Q: What surface of the target does the binder cover?

A: It covers a largely nonpolar stretch of helices and neighboring loops on a nucleotide-binding universal stress protein of the UspA family, from Rhizobiaceae. The minibinder has 77 residues and meets it with two helices and an N-terminal loop. Every structure and outcome here is a computed prediction, with no laboratory measurement behind it.

Q: The target sequence is: MYKHILIPTDGSELATEALEKALDLAVEMSAKATVLVVVEPLQAITLNPSGLEIAYAEYDRQVEEAAKGILADAKAAAEKRGVDVDLEKITSTNPAQVIVDVSAKHECDLIAIGSRGRSGISAFMLGSVTLKVLALTKTPVLVYR

The starting binder is: SLTPIGARILKNVIRLLKRLRRAAKRRIKENPGDKDTVRRNKKLMRDIRELKGRIASVIIERGSPEDAADARDLMAN

The two are predicted to dock like this:
């Protein structure tokens, strides 16, 4: 019996479908959920050279707006179902480690992840984040394909 | 695994970088005798080219075929 489900999402169609299915599971289990958005900083691509601050600021502004929208939609989906939900946004270059750390922080007993499955051969492959999460934790991982 | 939202944001950053490059080029043209201004803006244009290239590579490698085509078009102009 699961009591607290961690649901990472990136706002993609697959991740949104996985989120909705994980929330339906939370209803069946009378579990609460934590919805997590992990964003990558633009600085992960290159150093912040002098004179480009406005580009980094614009990236940050748009990412913050997008993350806020993703989390608001997740909150609405949880409220529609009567699921108790926590919302988290974390900026990091290592999304798999963040997923594991947030899972431990909230004492989640299940991690529910949508896997990438839409490109040619990738229908049979887990996403690279999902594979790394499986390698880093003993917490059960439910993969929606 | 670049989402459509992520790709849109990165494409918008490329568009902003193109505007900044044009502004830097204008400052050089308008201040040809100011060696410090010319030097700083030439460095800025090089840094812009490098960042645009890295962002485009992310979109091409991780985005949809449509987003990759868009990134290539943005870099060609």
């Amino acid at each position: 019996m699961y009591k607290h489900i961690l649901i990472p999402t990136d706002g993609s169609e697959l991740a949104t479908e996985a989120l909705e299915k994980a929330l339906d599971l939370a209803v069946e289990m009378s579990a609460k959920a934590t919805v997590l958005v992990v964003v990558e900083p633009l600085q992960a691509i290159t150093l912040n050279p002098s004179g480009l601050e406005i580009a980094y600021a614009e990236y940050d502004r748009q990412v913050e707006e997008a993350a806020k929208g993703i989390l608001a939609d997740a909150k609405a989906a949880a409220e529609k179902r009567g699921v108790d939900v926590d919302l988290e946004k974390i900026t990091s270059t290592n999304p798999a480690q963040v997923i594991v750390d947030v899972s431990a922080k909230h004492e989640c007993d299940l991690i529910a992840i949508g896997s990438r499955g839409r490109s040619g051969i990738s229908a049979f492959m887990l996403g690279s984040v999902t594979l790394k999460v499986l390698a880093l934790t003993k917490t059960p991982v439910l993969v929606y394909r | 695994s670049l989402t459509p939202i992520g790709a849109r944001i990165l494409k918008n950053v490329i568009r902003l970088l193109k505007r900044l490059r044009r502004a830097a080029k204008r400052r050089i043209k308008e201040n040809p005798g100011d060696k410090d201004t010319v030097r700083r803006n030439k460095k800025l244009m090089r840094d812009i080219r490098e960042l645009k290239g890295r962002i485009a590579s992310v979109i091409i490698e991780r985005g949809s075929p449509e987003d990759a085509a868009d990134a290539r078009d943005l870099m060609a102009n």

Each round edits the best design so far, the parent sequence. Is L44K with L51S predicted to improve on it?

A: No, it is a predicted step backward. In the binder's second helix, Leu44 rests against target Gly51, and Leu51 against target Thr46 and Leu52. Lys44 finds no steady partner, Ser51 keeps only Leu52, and binder Leu17 loses target Ala55. Polar side chains probably cover this loop less well, though either edit could be responsible.

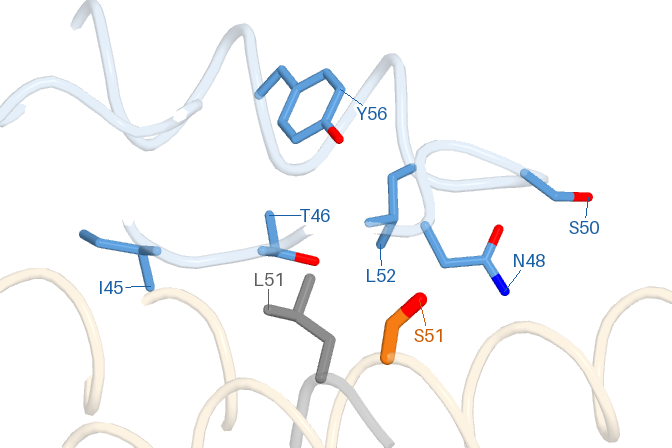
L51S near target Thr46, Leu52 and Tyr56, with the old side chain gray, the new one orange and target residues blue. Only one of the repeated predictions is pictured each time, with dashes for its possible hydrogen bonds; the text follows the consensus of the predictions, so the two can differ.

Q: Is I9Q with I48V worth making?

A: Probably not; predicted binding falls sharply. Ile9, in the binder's first helix, nestles among target Tyr59, Gln62 and Val63, while Ile48 in the second meets target Leu52. The variant cannot be placed reliably. Making one nonpolar contact polar while shortening another may remove too much support.

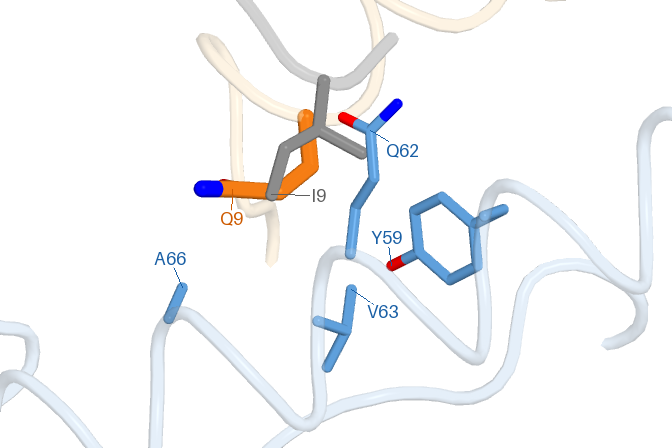
I9Q beside target Tyr59, Gln62, Val63 and Ala66.

Q: Do V13K and R54S enhance binding?

A: No, predicted binding is greatly diminished. Binder Val13 lies against target Tyr59, and binder Arg54 against target Ile45. No dependable arrangement emerges after the edits. Burying lysine's charge could be costly, but its effect is not separated from that of Ser54.

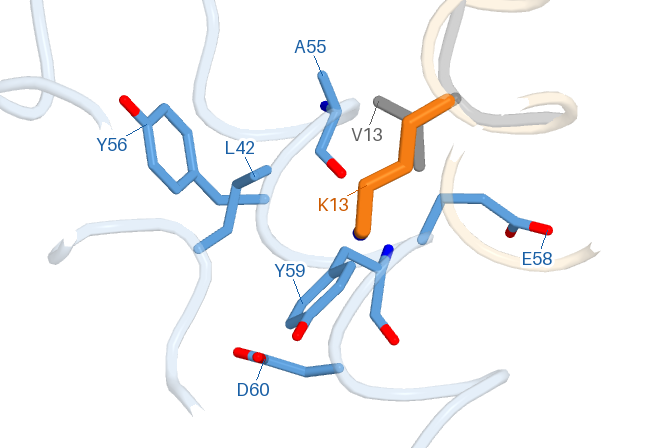
V13K, with the variant laid onto the earlier pose, near target Ala55, Glu58 and Tyr59.

Q: Are S1A and I9T favorable?

A: No, the pair is predicted to be unfavorable. The binder's first residue has no steady contact as serine or alanine. Thr9 keeps target Tyr59 and Val63 but loses Gln62, although binder Ile5 gains Val63. Threonine's hydroxyl may be a poor substitute for isoleucine's nonpolar bulk.

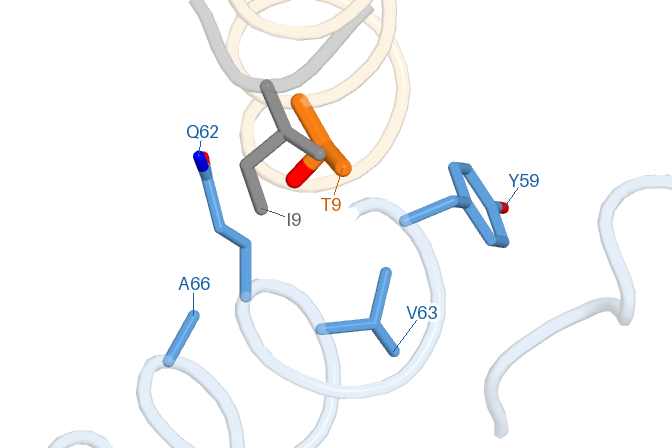
I9T beside target Tyr59, Gln62 and Val63.

Q: Would L16R with I48V improve on the parent sequence?

A: No, the prediction is a large step backward. Leu16, in the binder's first helix, leans on target Glu58, and binder Ile48 on target Leu52. Arginine might in principle pair with the glutamate, yet the complex has no trustworthy placement. I48V has now appeared in both this loss and an earlier one, always with another edit.

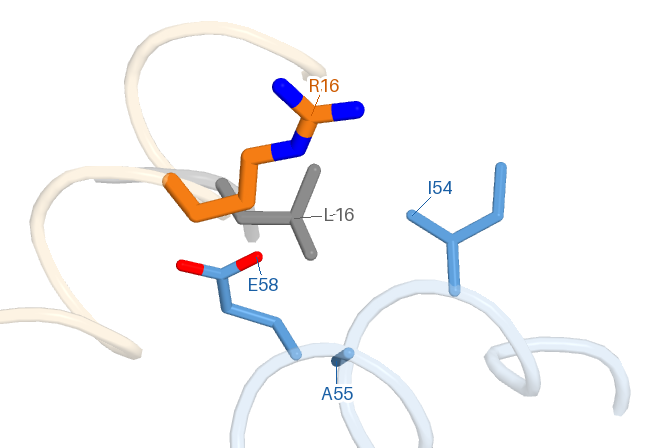
L16R near target Ile54, Ala55 and Glu58.

Q: What about L16I with L20Q, is that worthwhile?

A: Probably not; binding is expected to drop steeply. Binder Leu16 meets target Glu58, and Leu20, a helical turn along, grazes target Ile54. The variant's position on the target is uncertain. Altered branching at 16, added polarity at 20, or both may spoil the fit.

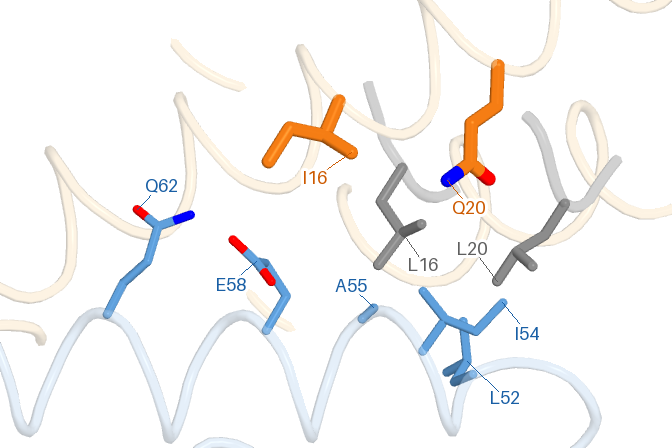
L16I and L20Q near target Leu52, Ile54, Ala55 and Glu58.

Q: Does I9V enhance binding?

A: No, predicted binding is essentially unaltered, so the parent sequence stays. Val9 retains isoleucine's partners, target Tyr59, Gln62 and Val63, and binder Pro4 gains target Ser12. Valine is smaller but likewise nonpolar and branched at the beta carbon, next to the backbone, which seems sufficient.

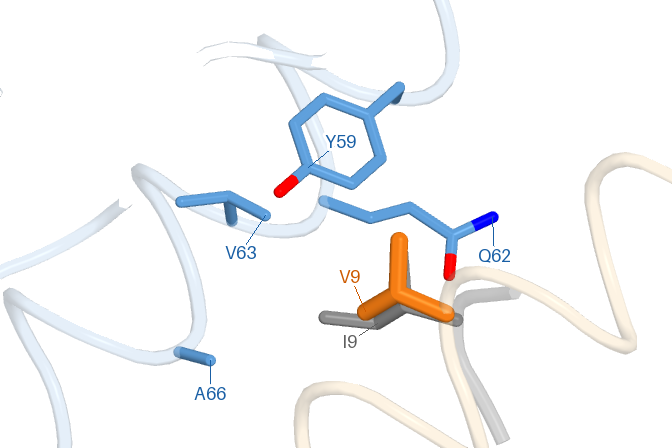
I9V beside target Tyr59, Gln62 and Val63.

Q: Is I9M a favorable edit?

A: No, it is predicted to be strongly unfavorable. Where binder Ile9 sits among target Tyr59, Gln62 and Val63, methionine yields no convincing complex. It is nonpolar but long and unbranched, which suggests that shape matters here.

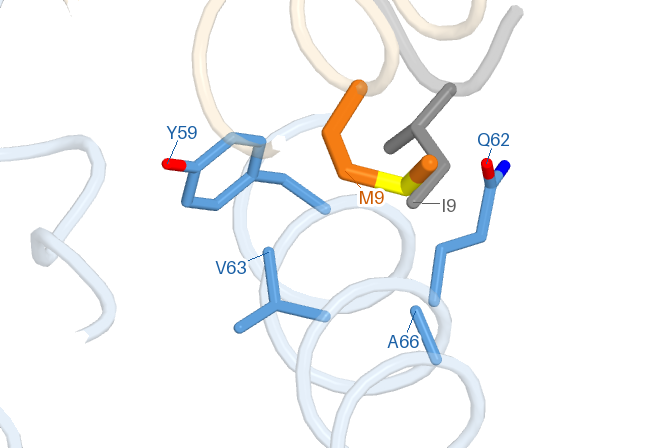
I9M beside target Tyr59, Gln62 and Val63.

Q: Are T3S and D47N an improvement?

A: Yes, a predicted improvement, and both enter the parent sequence. Ser3 in the binder's N-terminal loop keeps threonine's contact with target Asp10. In the second helix, Asp47 only brushes target Ser50 and Leu52, whereas Asn47 rests against Pro49 and hydrogen-bonds to the Ser50 backbone. Asparagine's amide can donate a hydrogen bond that aspartate cannot, a plausible contribution, though the edits come together.

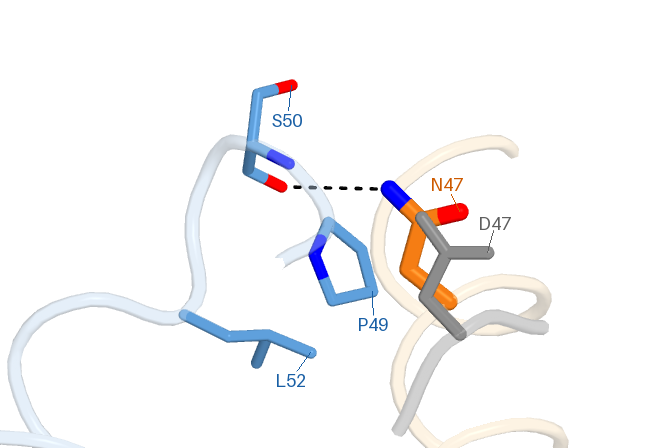
D47N beside target Pro49, Ser50 and Leu52.

Q: Is I9T with V13Q worth it?

A: Probably not; binding is predicted to fall. Binder Thr9 keeps target Tyr59, Gln62 and Val63, while Gln13 keeps Tyr59 and adds a hydrogen bond to the target's Ala55 backbone. Binder Ile5 trades target Gly11 for Val63 and Ala66, but binder Leu51 and Arg54 lose target Tyr56 and Leu47, respectively. The new bond may not repay burying polar groups.

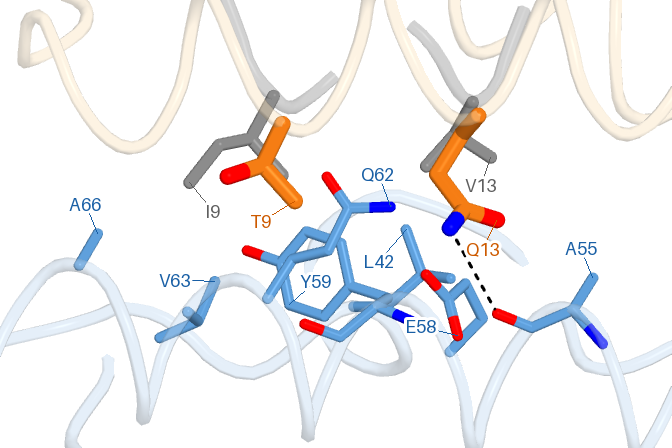
I9T and V13Q near target Ala55, Tyr59, Gln62 and Val63.

Q: Is binding enhanced by L16Q with V58A?

A: No, it is greatly diminished in the prediction. Binder Leu16 covers target Ala55 and Glu58, and binder Val58 meets target Ile45. The variant has no reliable docked position, perhaps because both helices give up nonpolar surface at once.

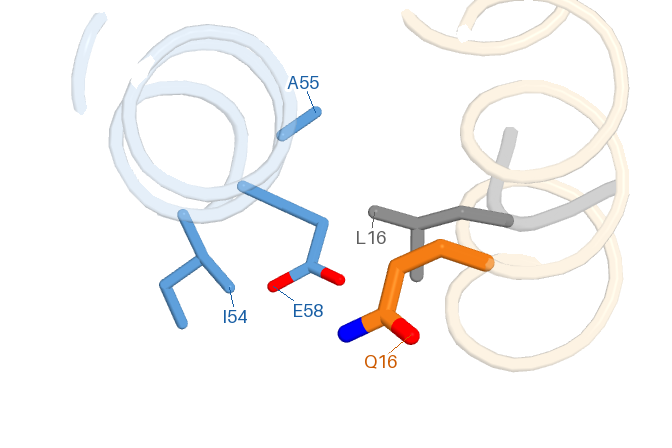
L16Q near target Ile54, Ala55 and Glu58.

Q: Would I9L be favorable?

A: No, it is expected to be strongly unfavorable. Binder Leu9 still touches target Tyr59, Gln62 and Val63, so the contacts do not explain the loss. The series suggests a preference for beta branching: valine holds level, threonine variants lose ground, and leucine, methionine and the glutamine variant lose far more.

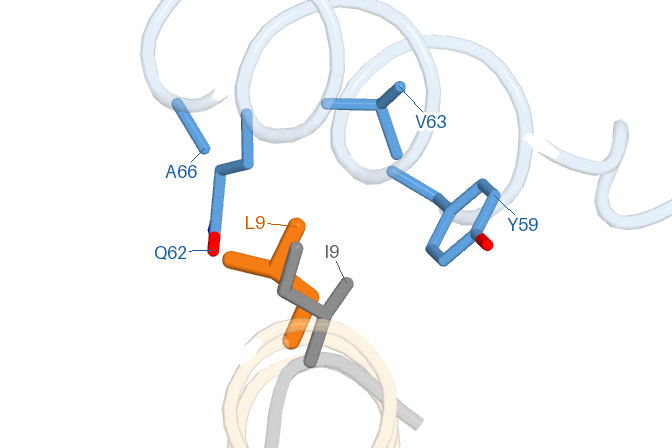
I9L beside target Tyr59, Gln62 and Val63.

Q: Do L2R and R8Q improve on the parent sequence?

A: Yes, they are a predicted improvement, and both are carried forward. Binder Leu2 has no steady partner, while Arg2 skims target Gly11, Ser12 and Glu13. Binder Gln8 gives up arginine's faint contact with target Gln62. The pose shifts: binder Ser1 hydrogen-bonds to the backbone of target Glu13 and Leu14, and Ser3 to that of Asp10, while Ile5 leaves Gly11. The benefit may therefore be indirect, through a better seated N-terminal loop.

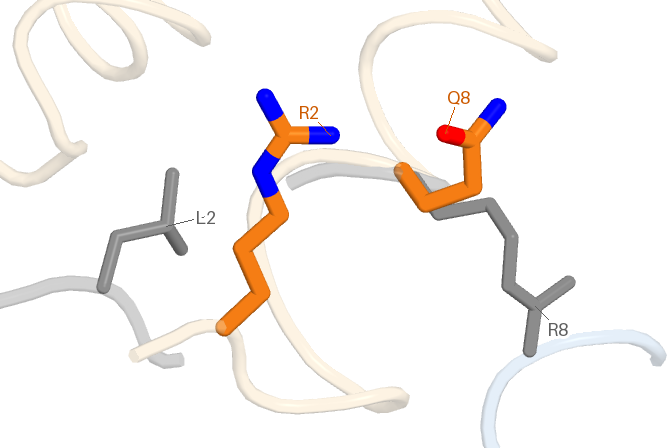
L2R and R8Q, with the old binder laid onto the new pose and no target residue close enough to draw.

Q: Is it worth going back with R2L and N47D?

A: Probably not; a fall in binding is predicted. Binder Leu2 loses arginine's light contacts, the pose moves, and binder Ser1 and Ser3 lose their bonds to the target backbone. Binder Asp47 keeps target Pro49 but loses the bond to Ser50. This fits a role for Arg2 and Asn47 without separating them.

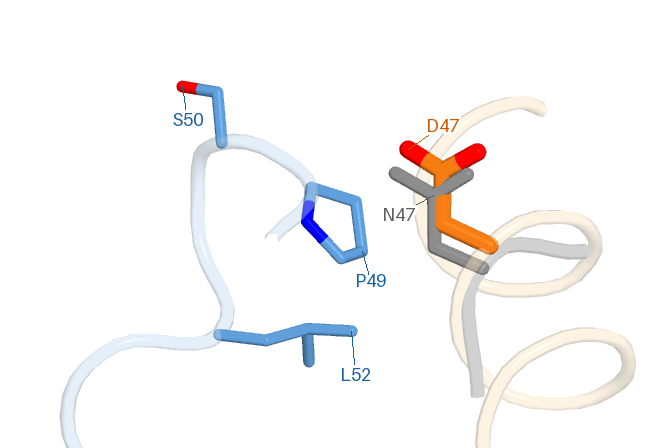
N47D beside target Pro49, Ser50 and Leu52.

Q: Does S3Q enhance binding?

A: No, predicted binding is diminished. Binder Ser3 touches target Asp10 and bonds to its backbone, whereas Gln3 has no steady contact. Binder Ser1 also loses its backbone bonds, and Pro4 leaves target Gly11. Glutamine is probably too long for the loop to sit close.

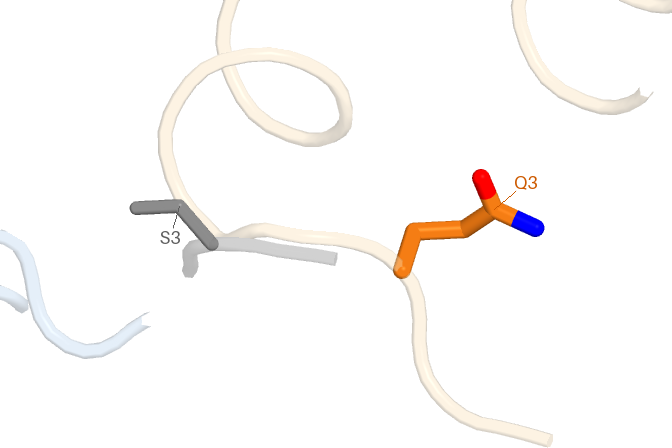
S3Q, with the old binder laid onto the new pose and no target residue close enough to draw.

Q: Is R54G favorable?

A: Yes, it is predicted to be favorable and joins the parent sequence. Arg54, in the binder's second helix, lies against target Thr46; Gly54 instead hydrogen-bonds to that residue through its own backbone. Glycine usually destabilizes helices, but here removing the side chain may allow a closer approach.

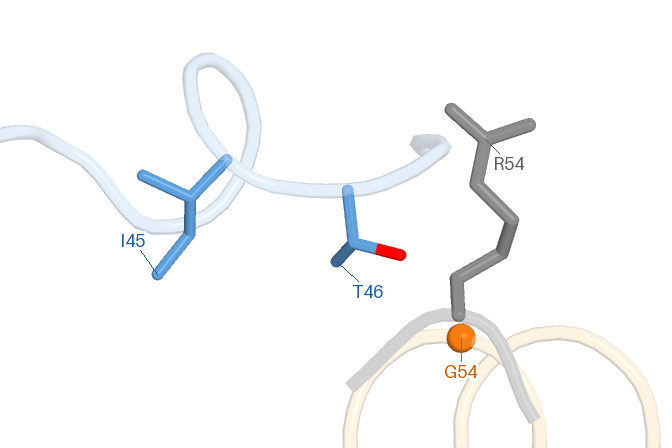
R54G beside target Ile45 and Thr46.

Q: Would L20M with I55V be an improvement?

A: No, the prediction is roughly equal, and neither is kept. Binder Met20 exchanges leucine's contact with target Ile54 for glancing ones with Leu52, Ile54 and Ala55. Binder Val55 only grazes target Leu42 and Thr46, where isoleucine sits against Leu42. Binder Arg62 gains target Met125, while binder Leu44 loses Leu52. These small changes may offset one another.

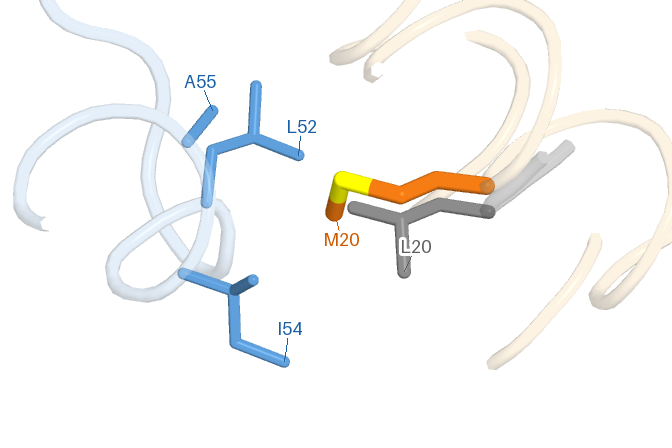
L20M near target Leu52, Ile54 and Ala55.

Q: Is S3G with I5V worth making?

A: Probably not; binding is expected to weaken. Binder Gly3 loses the bond to target Asp10 and just brushes Ser12. Binder Ile5 reaches target Val39, Val63 and Ile70, but Val5 meets only Ala66. The backbone bonds from binder Ser1 and the contact of Pro4 with target Gly11 also disappear. Either edit could loosen the loop.

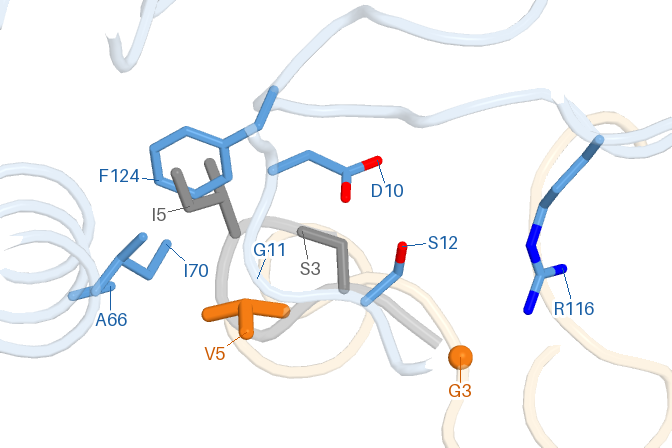
S3G and I5V near target Asp10, Gly11, Ser12, Ala66 and Ile70.

Q: Which design is best overall?

A: The one carrying L2R, T3S, R8Q, D47N and R54G. It is predicted to bind far better than the start, with a confidently modeled interface.

Its sequence is: SRSPIGAQILKNVIRLLKRLRRAAKRRIKENPGDKDTVRRNKKLMRNIRELKGGIASVIIERGSPEDAADARDLMAN

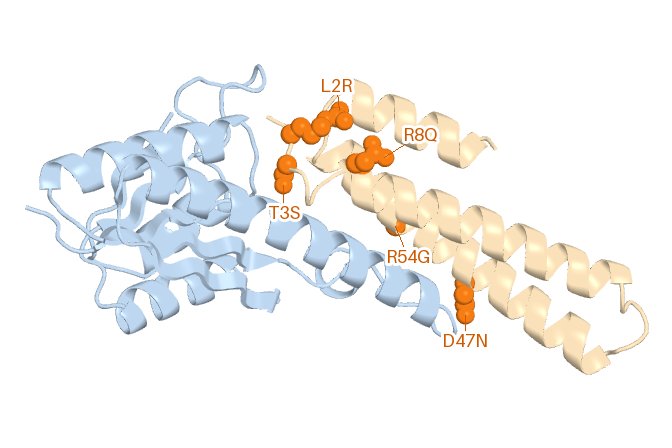
The whole final complex, with the target pale blue, the binder pale orange and side chains that differ from the start as orange spheres.

Q: What does this target want from a binder?

A: The predictions favor a nonpolar first helix against target Ala55, Tyr59 and Val63. Binder position 9 does best with isoleucine or valine, and the best design retains Leu10, Val13, Leu16 and Leu17, with Asn12 bonding to target Gln62.

On the second helix, they favor binder Leu44, Ile48 and Leu51 around target Leu52, Asn47 bonding to target Ser50, and Gly54 beside target Thr46. Binder Ile55 and Val58 cover target Leu42 and Ile45, and binder Arg62 forms a salt bridge with target Glu40.

In the binder's N-terminal loop, they favor Ser1 and Ser3 bonding to the target backbone around Asp10 to Leu14, with Arg2 between them and Ile5 reaching target Val39, Val63 and Ile70.

They disfavor leucine or methionine at binder position 9 and glutamine at 3. Making the nonpolar contacts polar also looks unwise, though that evidence comes from paired edits.